A nanobody against a Pseudomonadota peroxiredoxin

Target peroxiredoxin: MPGVRGLTIVVASTDAERFGSACTLASAHAALGGRTRLYLHDAAVRVLTAEHRLLATAQELGVAVIACQTGLAAQGVALPAGTEGGGMVSLLADLGDDRLIVV

Starting nanobody: QVQLQESGGGLVQAGGSLRLSCAASGTTSGIVLTGWYRQAPGKEREFVATISRGGIAYYADSVKGRFTISRDNAKNTVYLQMNSLKPEDTAVYYCAVIYNGVYRTHYWGQGTQVTVSS

This is the structural model for those sequences.
Amino acid sequence: MPGVRGLTIVVASTDAERFGSACTLASAHAALGGRTRLYLHDAAVRVLTAEHRLLATAQELGVAVIACQTGLAAQGVALPAGTEGGGMVSLLADLGDDRLIVV
Amino acid sequence: QVQLQESGGGLVQAGGSLRLSCAASGTTSGIVLTGWYRQAPGKEREFVATISRGGIAYYADSVKGRFTISRDNAKNTVYLQMNSLKPEDTAVYYCAVIYNGVYRTHYWGQGTQVTVSS
């Protein structure tokens, strides 16, 4: 059976509206049953320091949230439960046939 | 393993209603989404509706406002209430569950036929 291709979204900015859009896209893709990863690059990991409604929705739908380990260290952000630490090399090594976008 | 039992399909006149049920048993604790897909003869399987463990629901545009997905956590059962049925809703309806994780493992029911006569 044809399936929905995976989607990997790199969050490369700290802009709140762009982040909200990334979460909305991730949630929609996950709702269609697709593998969905949201990678928080560098300073974008700071979204993990407070509750974010759209991020919580994405996580409930099974979106994998991956935080840049270098970013976590630089920003002094602890990795929350339910979030993975990672890096760009490992993200791309596991990409497979996913669509990749940068927001 | 999870086992899915679909029920509630049948023959109904246009404008009528049906309620589909998908009862899950076995290993259900990791399910993040339960949803309904349909496949009409000669067509690809298409998304209908899905609901998260916490009750967040999404619908295909073609059914929005007519179909309602809901869940009963005590019974591990997801329902699809289908109102204002049209002949183009005729299809085999499949329940599917999706487990959390990078690979998002999918399990499918055997399907239940819905036939809407004009």

The target site comprises helical residues A30, A31, L32, T57, E60 and L61, with loop residues including G33, G34, R35 and G62. Initially, the nanobody's CDR1, CDR2 and framework meet the helices, while CDR3 reaches the loops. Numbering is sequential along each chain, not by an antibody scheme. All structures and outcomes here come from prediction, and none is measured. Every edit is to the nanobody, and each step is compared with the best design so far.

The first step, G54S in CDR2, ranks worse. The glycine's backbone hydrogen-bonds to target E60, whereas the serine variant has no reliable pose. Glycine can adopt backbone angles that other residues find costly, and this turn may need them.

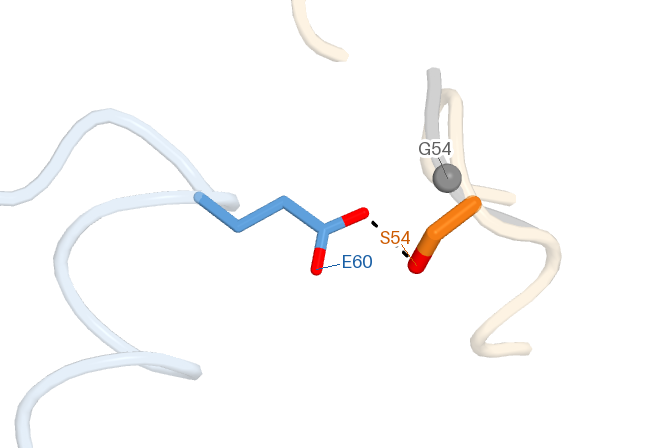
G54S beside target E60, with the old side chain in gray, the new one in orange and target residues in blue. The close-ups each come from a single predicted structure, whose polar contacts are dashed; the description keeps to bonds found in a majority of the models.

With R53P, also in CDR2, the modelled interface deteriorates sharply. The arginine only grazes target E60, yet with proline the nanobody cannot be placed with confidence. Proline restricts the backbone and removes its NH, so it may distort the loop that holds E60.

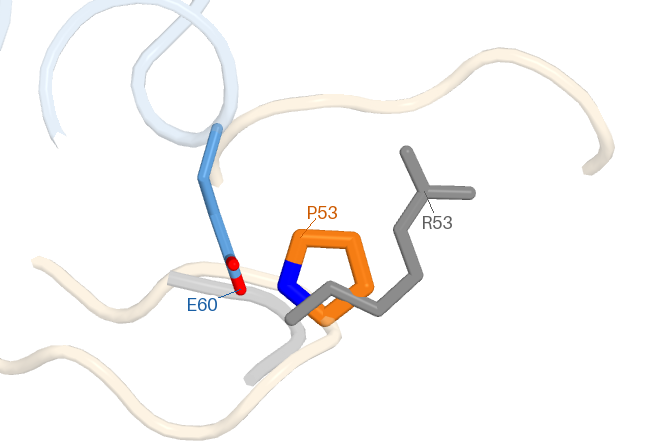
R53P and target E60.

V32T+G54E comes out far behind in the prediction. Binder V32, in CDR1, lightly touches target E60, L61 and G62, and binder G54 bonds to E60; the variant has no dependable pose. Glutamate both replaces the glycine and brings negative charge near E60, a plausible cause, but the effects of the two edits cannot be separated.

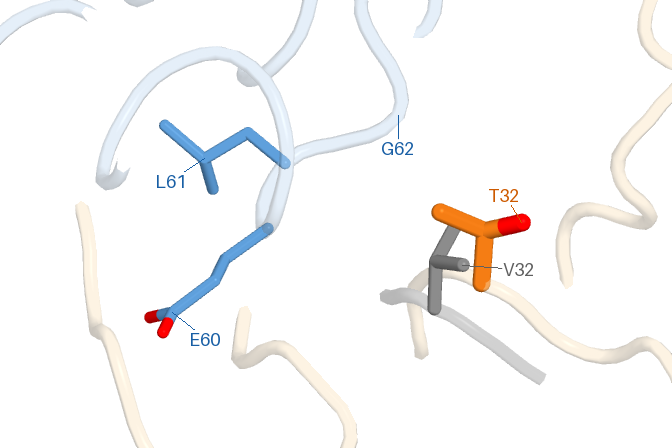
V32T with target E60, L61 and G62.

V32N ranks better and is carried forward. Where valine only brushed the target, asparagine hydrogen-bonds to the backbone of target E60. An amide suits exposed backbone that a hydrocarbon side chain cannot bond to, which probably explains the gain. Binder framework residue W108 also picks up contact with target P2.

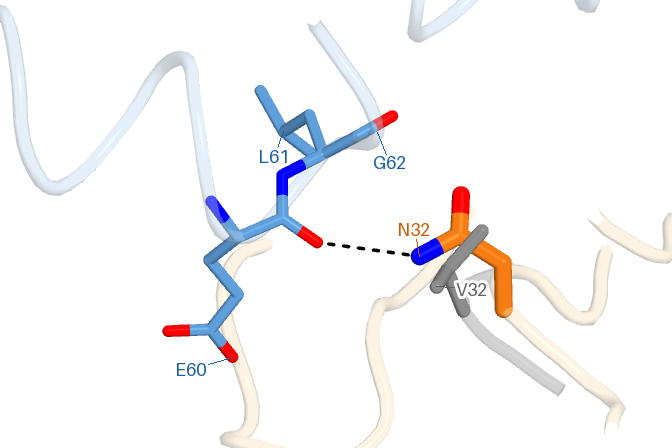
V32N with target E60, L61 and G62.

Predicted affinity is much lower for G54E+I56Y, both in CDR2. Beforehand, binder G54 bonds to target E60 and binder I56 rests against target T57, E60 and L61; afterwards the placement is uncertain. Tyrosine may crowd the helix, but G54E is shared with the earlier unfavorable pair and could be enough by itself.

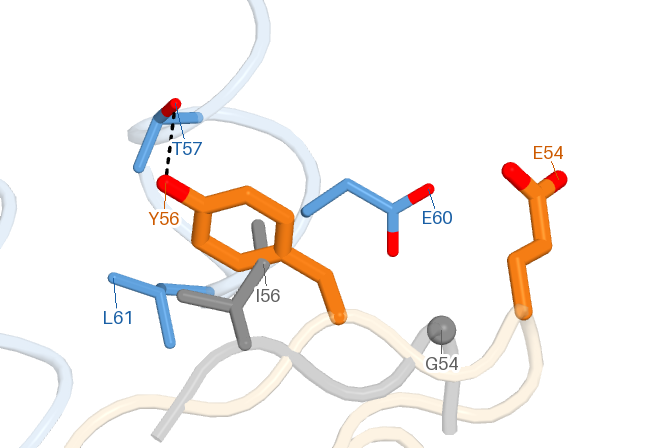
G54E+I56Y with target T57, E60 and L61.

L33A, in CDR1, ranks far worse. The leucine lies against target A31 and L61, and the alanine variant finds no convincing pose. A methyl group is probably too short to cover this nonpolar patch.

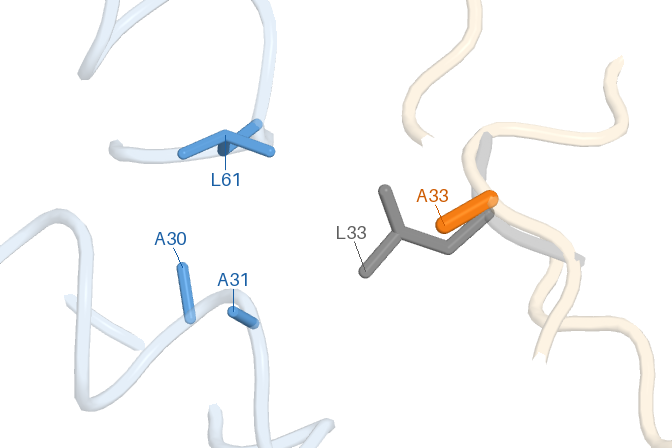
L33A overlaid on the earlier design's pose, with target A30, A31 and L61.

G54P makes the modelled interface deteriorate badly. The glycine's backbone bond to target E60 gives way to an uncertain pose. Proline is rigid and has no backbone NH to donate. Since serine also fares poorly, the likely requirement is glycine's small size or conformational freedom.

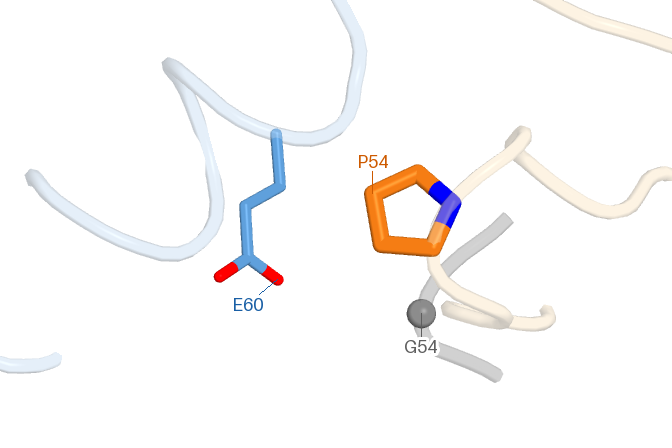
G54P next to target E60.

R53A leaves the ranking about the same and is not kept. Alanine, like arginine, makes only marginal contact with target E60. Elsewhere, binder I98 gains contact with target G33, while binder W108 loses target P2. The arginine side chain appears dispensable, which supports a backbone explanation for the proline result.

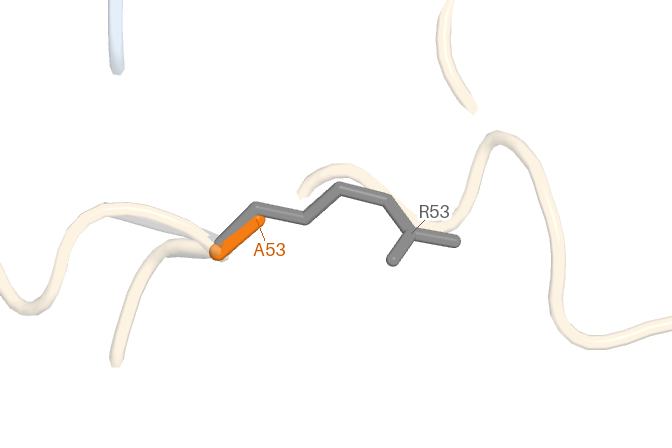
Close-up of R53A, with no target residue near enough to be drawn.

For N100S in CDR3, predicted affinity is essentially unchanged, and the best design so far stands. Asparagine skims target G62, and the shorter serine has no consistent target contact. Binder W108 again loses target P2, suggesting that neither of these contacts matters much.

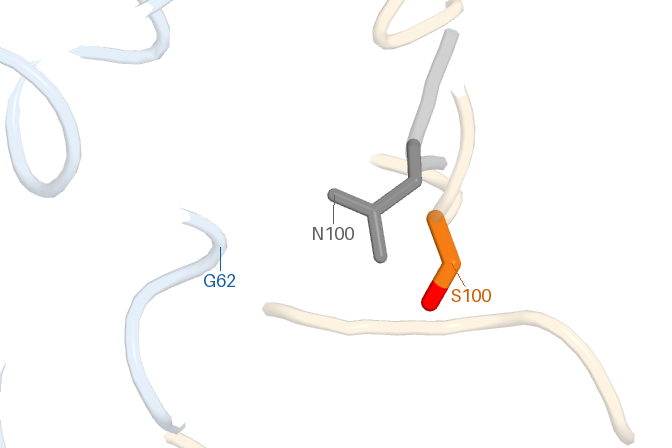
N100S and target G62.

V102P+H106R, both in CDR3, comes out ahead in the prediction and becomes the best design so far. Proline grazes target R35 just as valine did. At binder position 106, histidine's packing against target G33 is replaced by an arginine hydrogen bond to the backbone of target L32. Binder Y37 also gains contact with target M1, and binder W108 loses target P2. Arginine suits the free carbonyls at a helix end, and proline may stiffen the loop, but neither edit is tested alone.

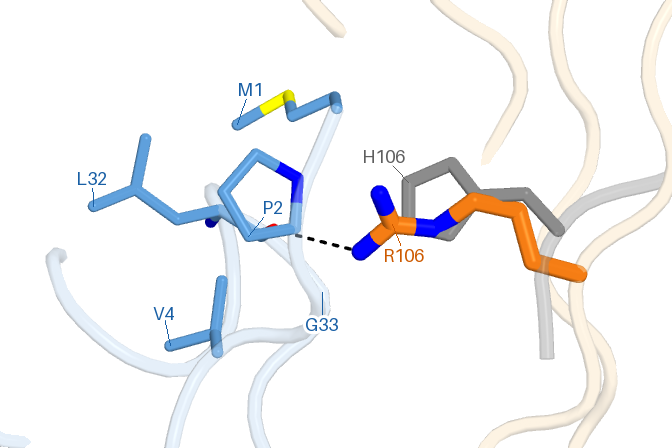
H106R with target M1, P2, V4, L32 and G33.

R104F, in CDR3, ranks much worse. The arginine hydrogen-bonds to the backbones of target A30, G34 and L61 and lies against G34 and R35. With phenylalanine, no reliable pose emerges. The ring supplies bulk but no hydrogen-bond donors, so it probably leaves those backbone groups without a partner.

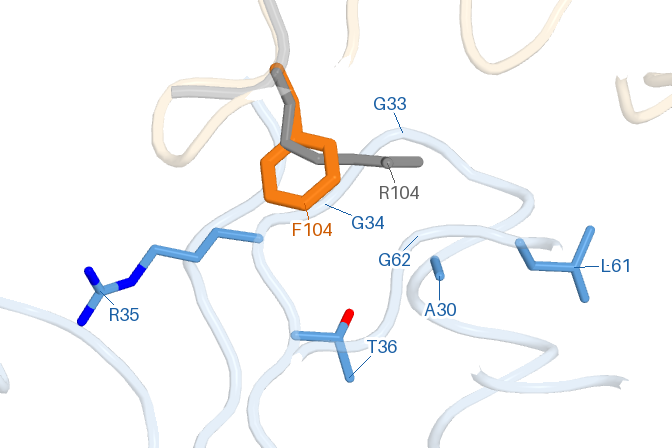
R104F overlaid on the earlier design's pose, with target residues including A30, G34, R35 and L61.

The modelled interface deteriorates steeply with R104Q+R106G. The two arginines bond to the target backbone, R104 at A30, G34 and L61 and R106 at L32, and without them the placement is doubtful. Glutamine can donate hydrogen bonds but is shorter and neutral, and glycine has no side chain. How much each edit costs is unresolved.

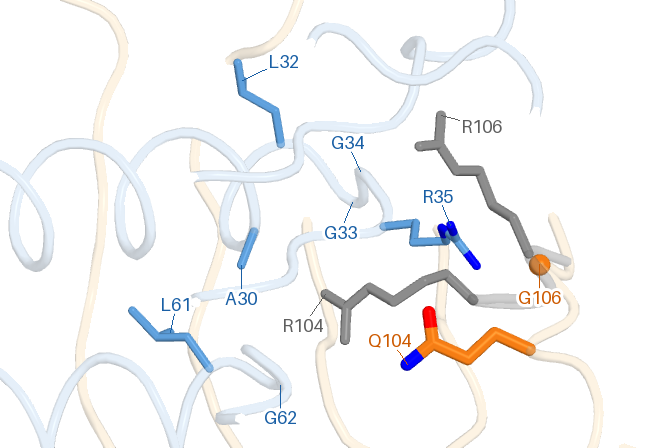
R104Q+R106G overlaid on the earlier design's pose, with target residues including A30, L32, G34 and L61.

R104W gives far lower predicted affinity. In place of the arginine's bonds to the backbones of target A30, G34 and L61, there is no trustworthy pose. Tryptophan has a ring NH, but seems unable to match the reach, charge and spread of donors that arginine offers, an inference that fits every replacement tried here.

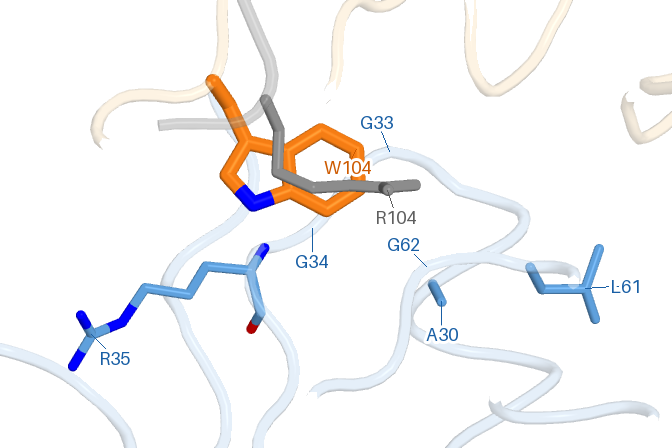
R104W overlaid on the earlier design's pose, with target residues including A30, G34, R35 and L61.

L33Y falls far behind in the prediction. The binder's leucine sits against target A31, while the tyrosine variant cannot be positioned confidently. With both a smaller and a larger residue faring poorly, this spot seems to need a close fit from a medium-sized nonpolar side chain.

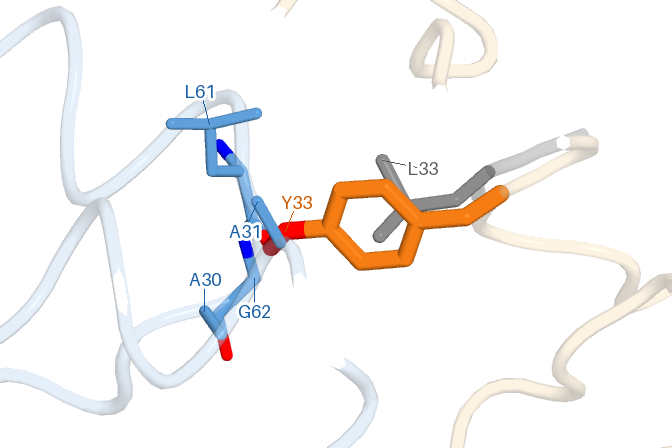
L33Y with target A30, A31, L61 and G62.

Y58D, in CDR2, ranks far worse. Tyrosine covers target S27, A28, A31 and L61, and the aspartate variant has no dependable pose. Burying a carboxylate against this largely nonpolar surface would be costly, and is a likely explanation.

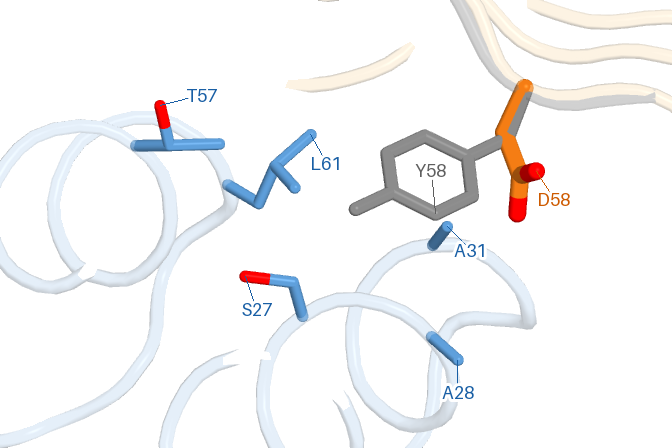
Y58D overlaid on the earlier design's pose, with target S27, A28, A31, T57 and L61.

With Y58V, the modelled interface improves, and the edit is kept. Valine retains tyrosine's contacts with target A31 and L61 while giving up S27 and A28. Taken with the aspartate result, this suggests that nonpolar character matters more than an aromatic ring. The contacts alone do not explain why the smaller residue does better.

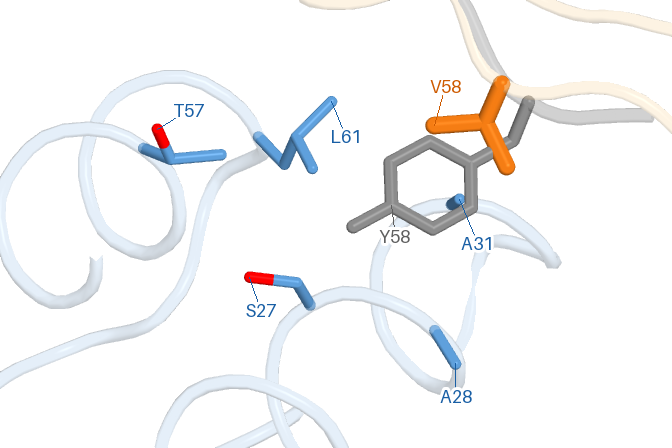
Y58V with target S27, A28, A31, T57 and L61.

The best design overall carries V32N+Y58V+V102P+H106R. It ranks far better than the starting nanobody, although confidence in its predicted interface is only moderate.

Final nanobody: QVQLQESGGGLVQAGGSLRLSCAASGTTSGINLTGWYRQAPGKEREFVATISRGGIAVYADSVKGRFTISRDNAKNTVYLQMNSLKPEDTAVYYCAVIYNGPYRTRYWGQGTQVTVSS

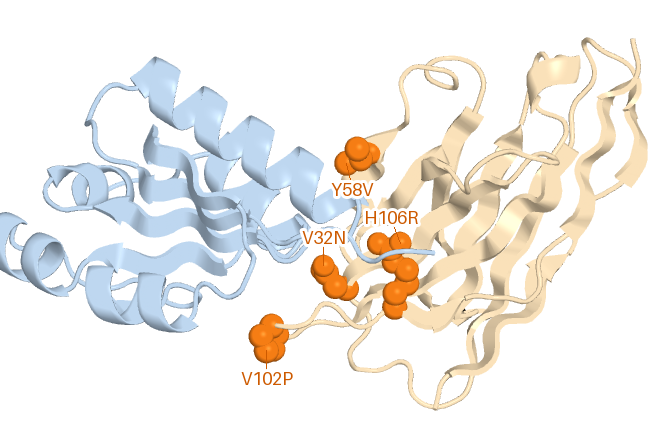
The whole final complex, with the target in pale blue, the nanobody in pale orange and side chains that differ from the start as orange spheres.

Against this target, the predictions favor nonpolar cover for the helices and hydrogen bonds to the backbone at their ends. Target A31 and L61 are best met by aliphatic side chains, with leucine at binder position 33 and valine at 58, and binder I56 lying along target T57, E60 and L61. The nanobody framework contributes too, although it is untested by edits: Y37 and F47 engage target L32, and Y37, R45 and W108 rest against target M1 in the final model.

On the polar side, the predictions favor arginine at binder position 104, which in the final model bonds to the backbones of target A30 and L61. Target E60 is held by binder S52, the backbone of G54 and the asparagine at 32. Binder R106 bonds to the backbone of target L32, though its benefit is seen only together with P102. Binder positions 53 and 100 tolerate alanine and serine, respectively. The changes to avoid, by these predictions, are replacing binder G54 or R104, putting proline at 53, shrinking L33 to alanine or enlarging it to tyrosine, and placing aspartate at 58.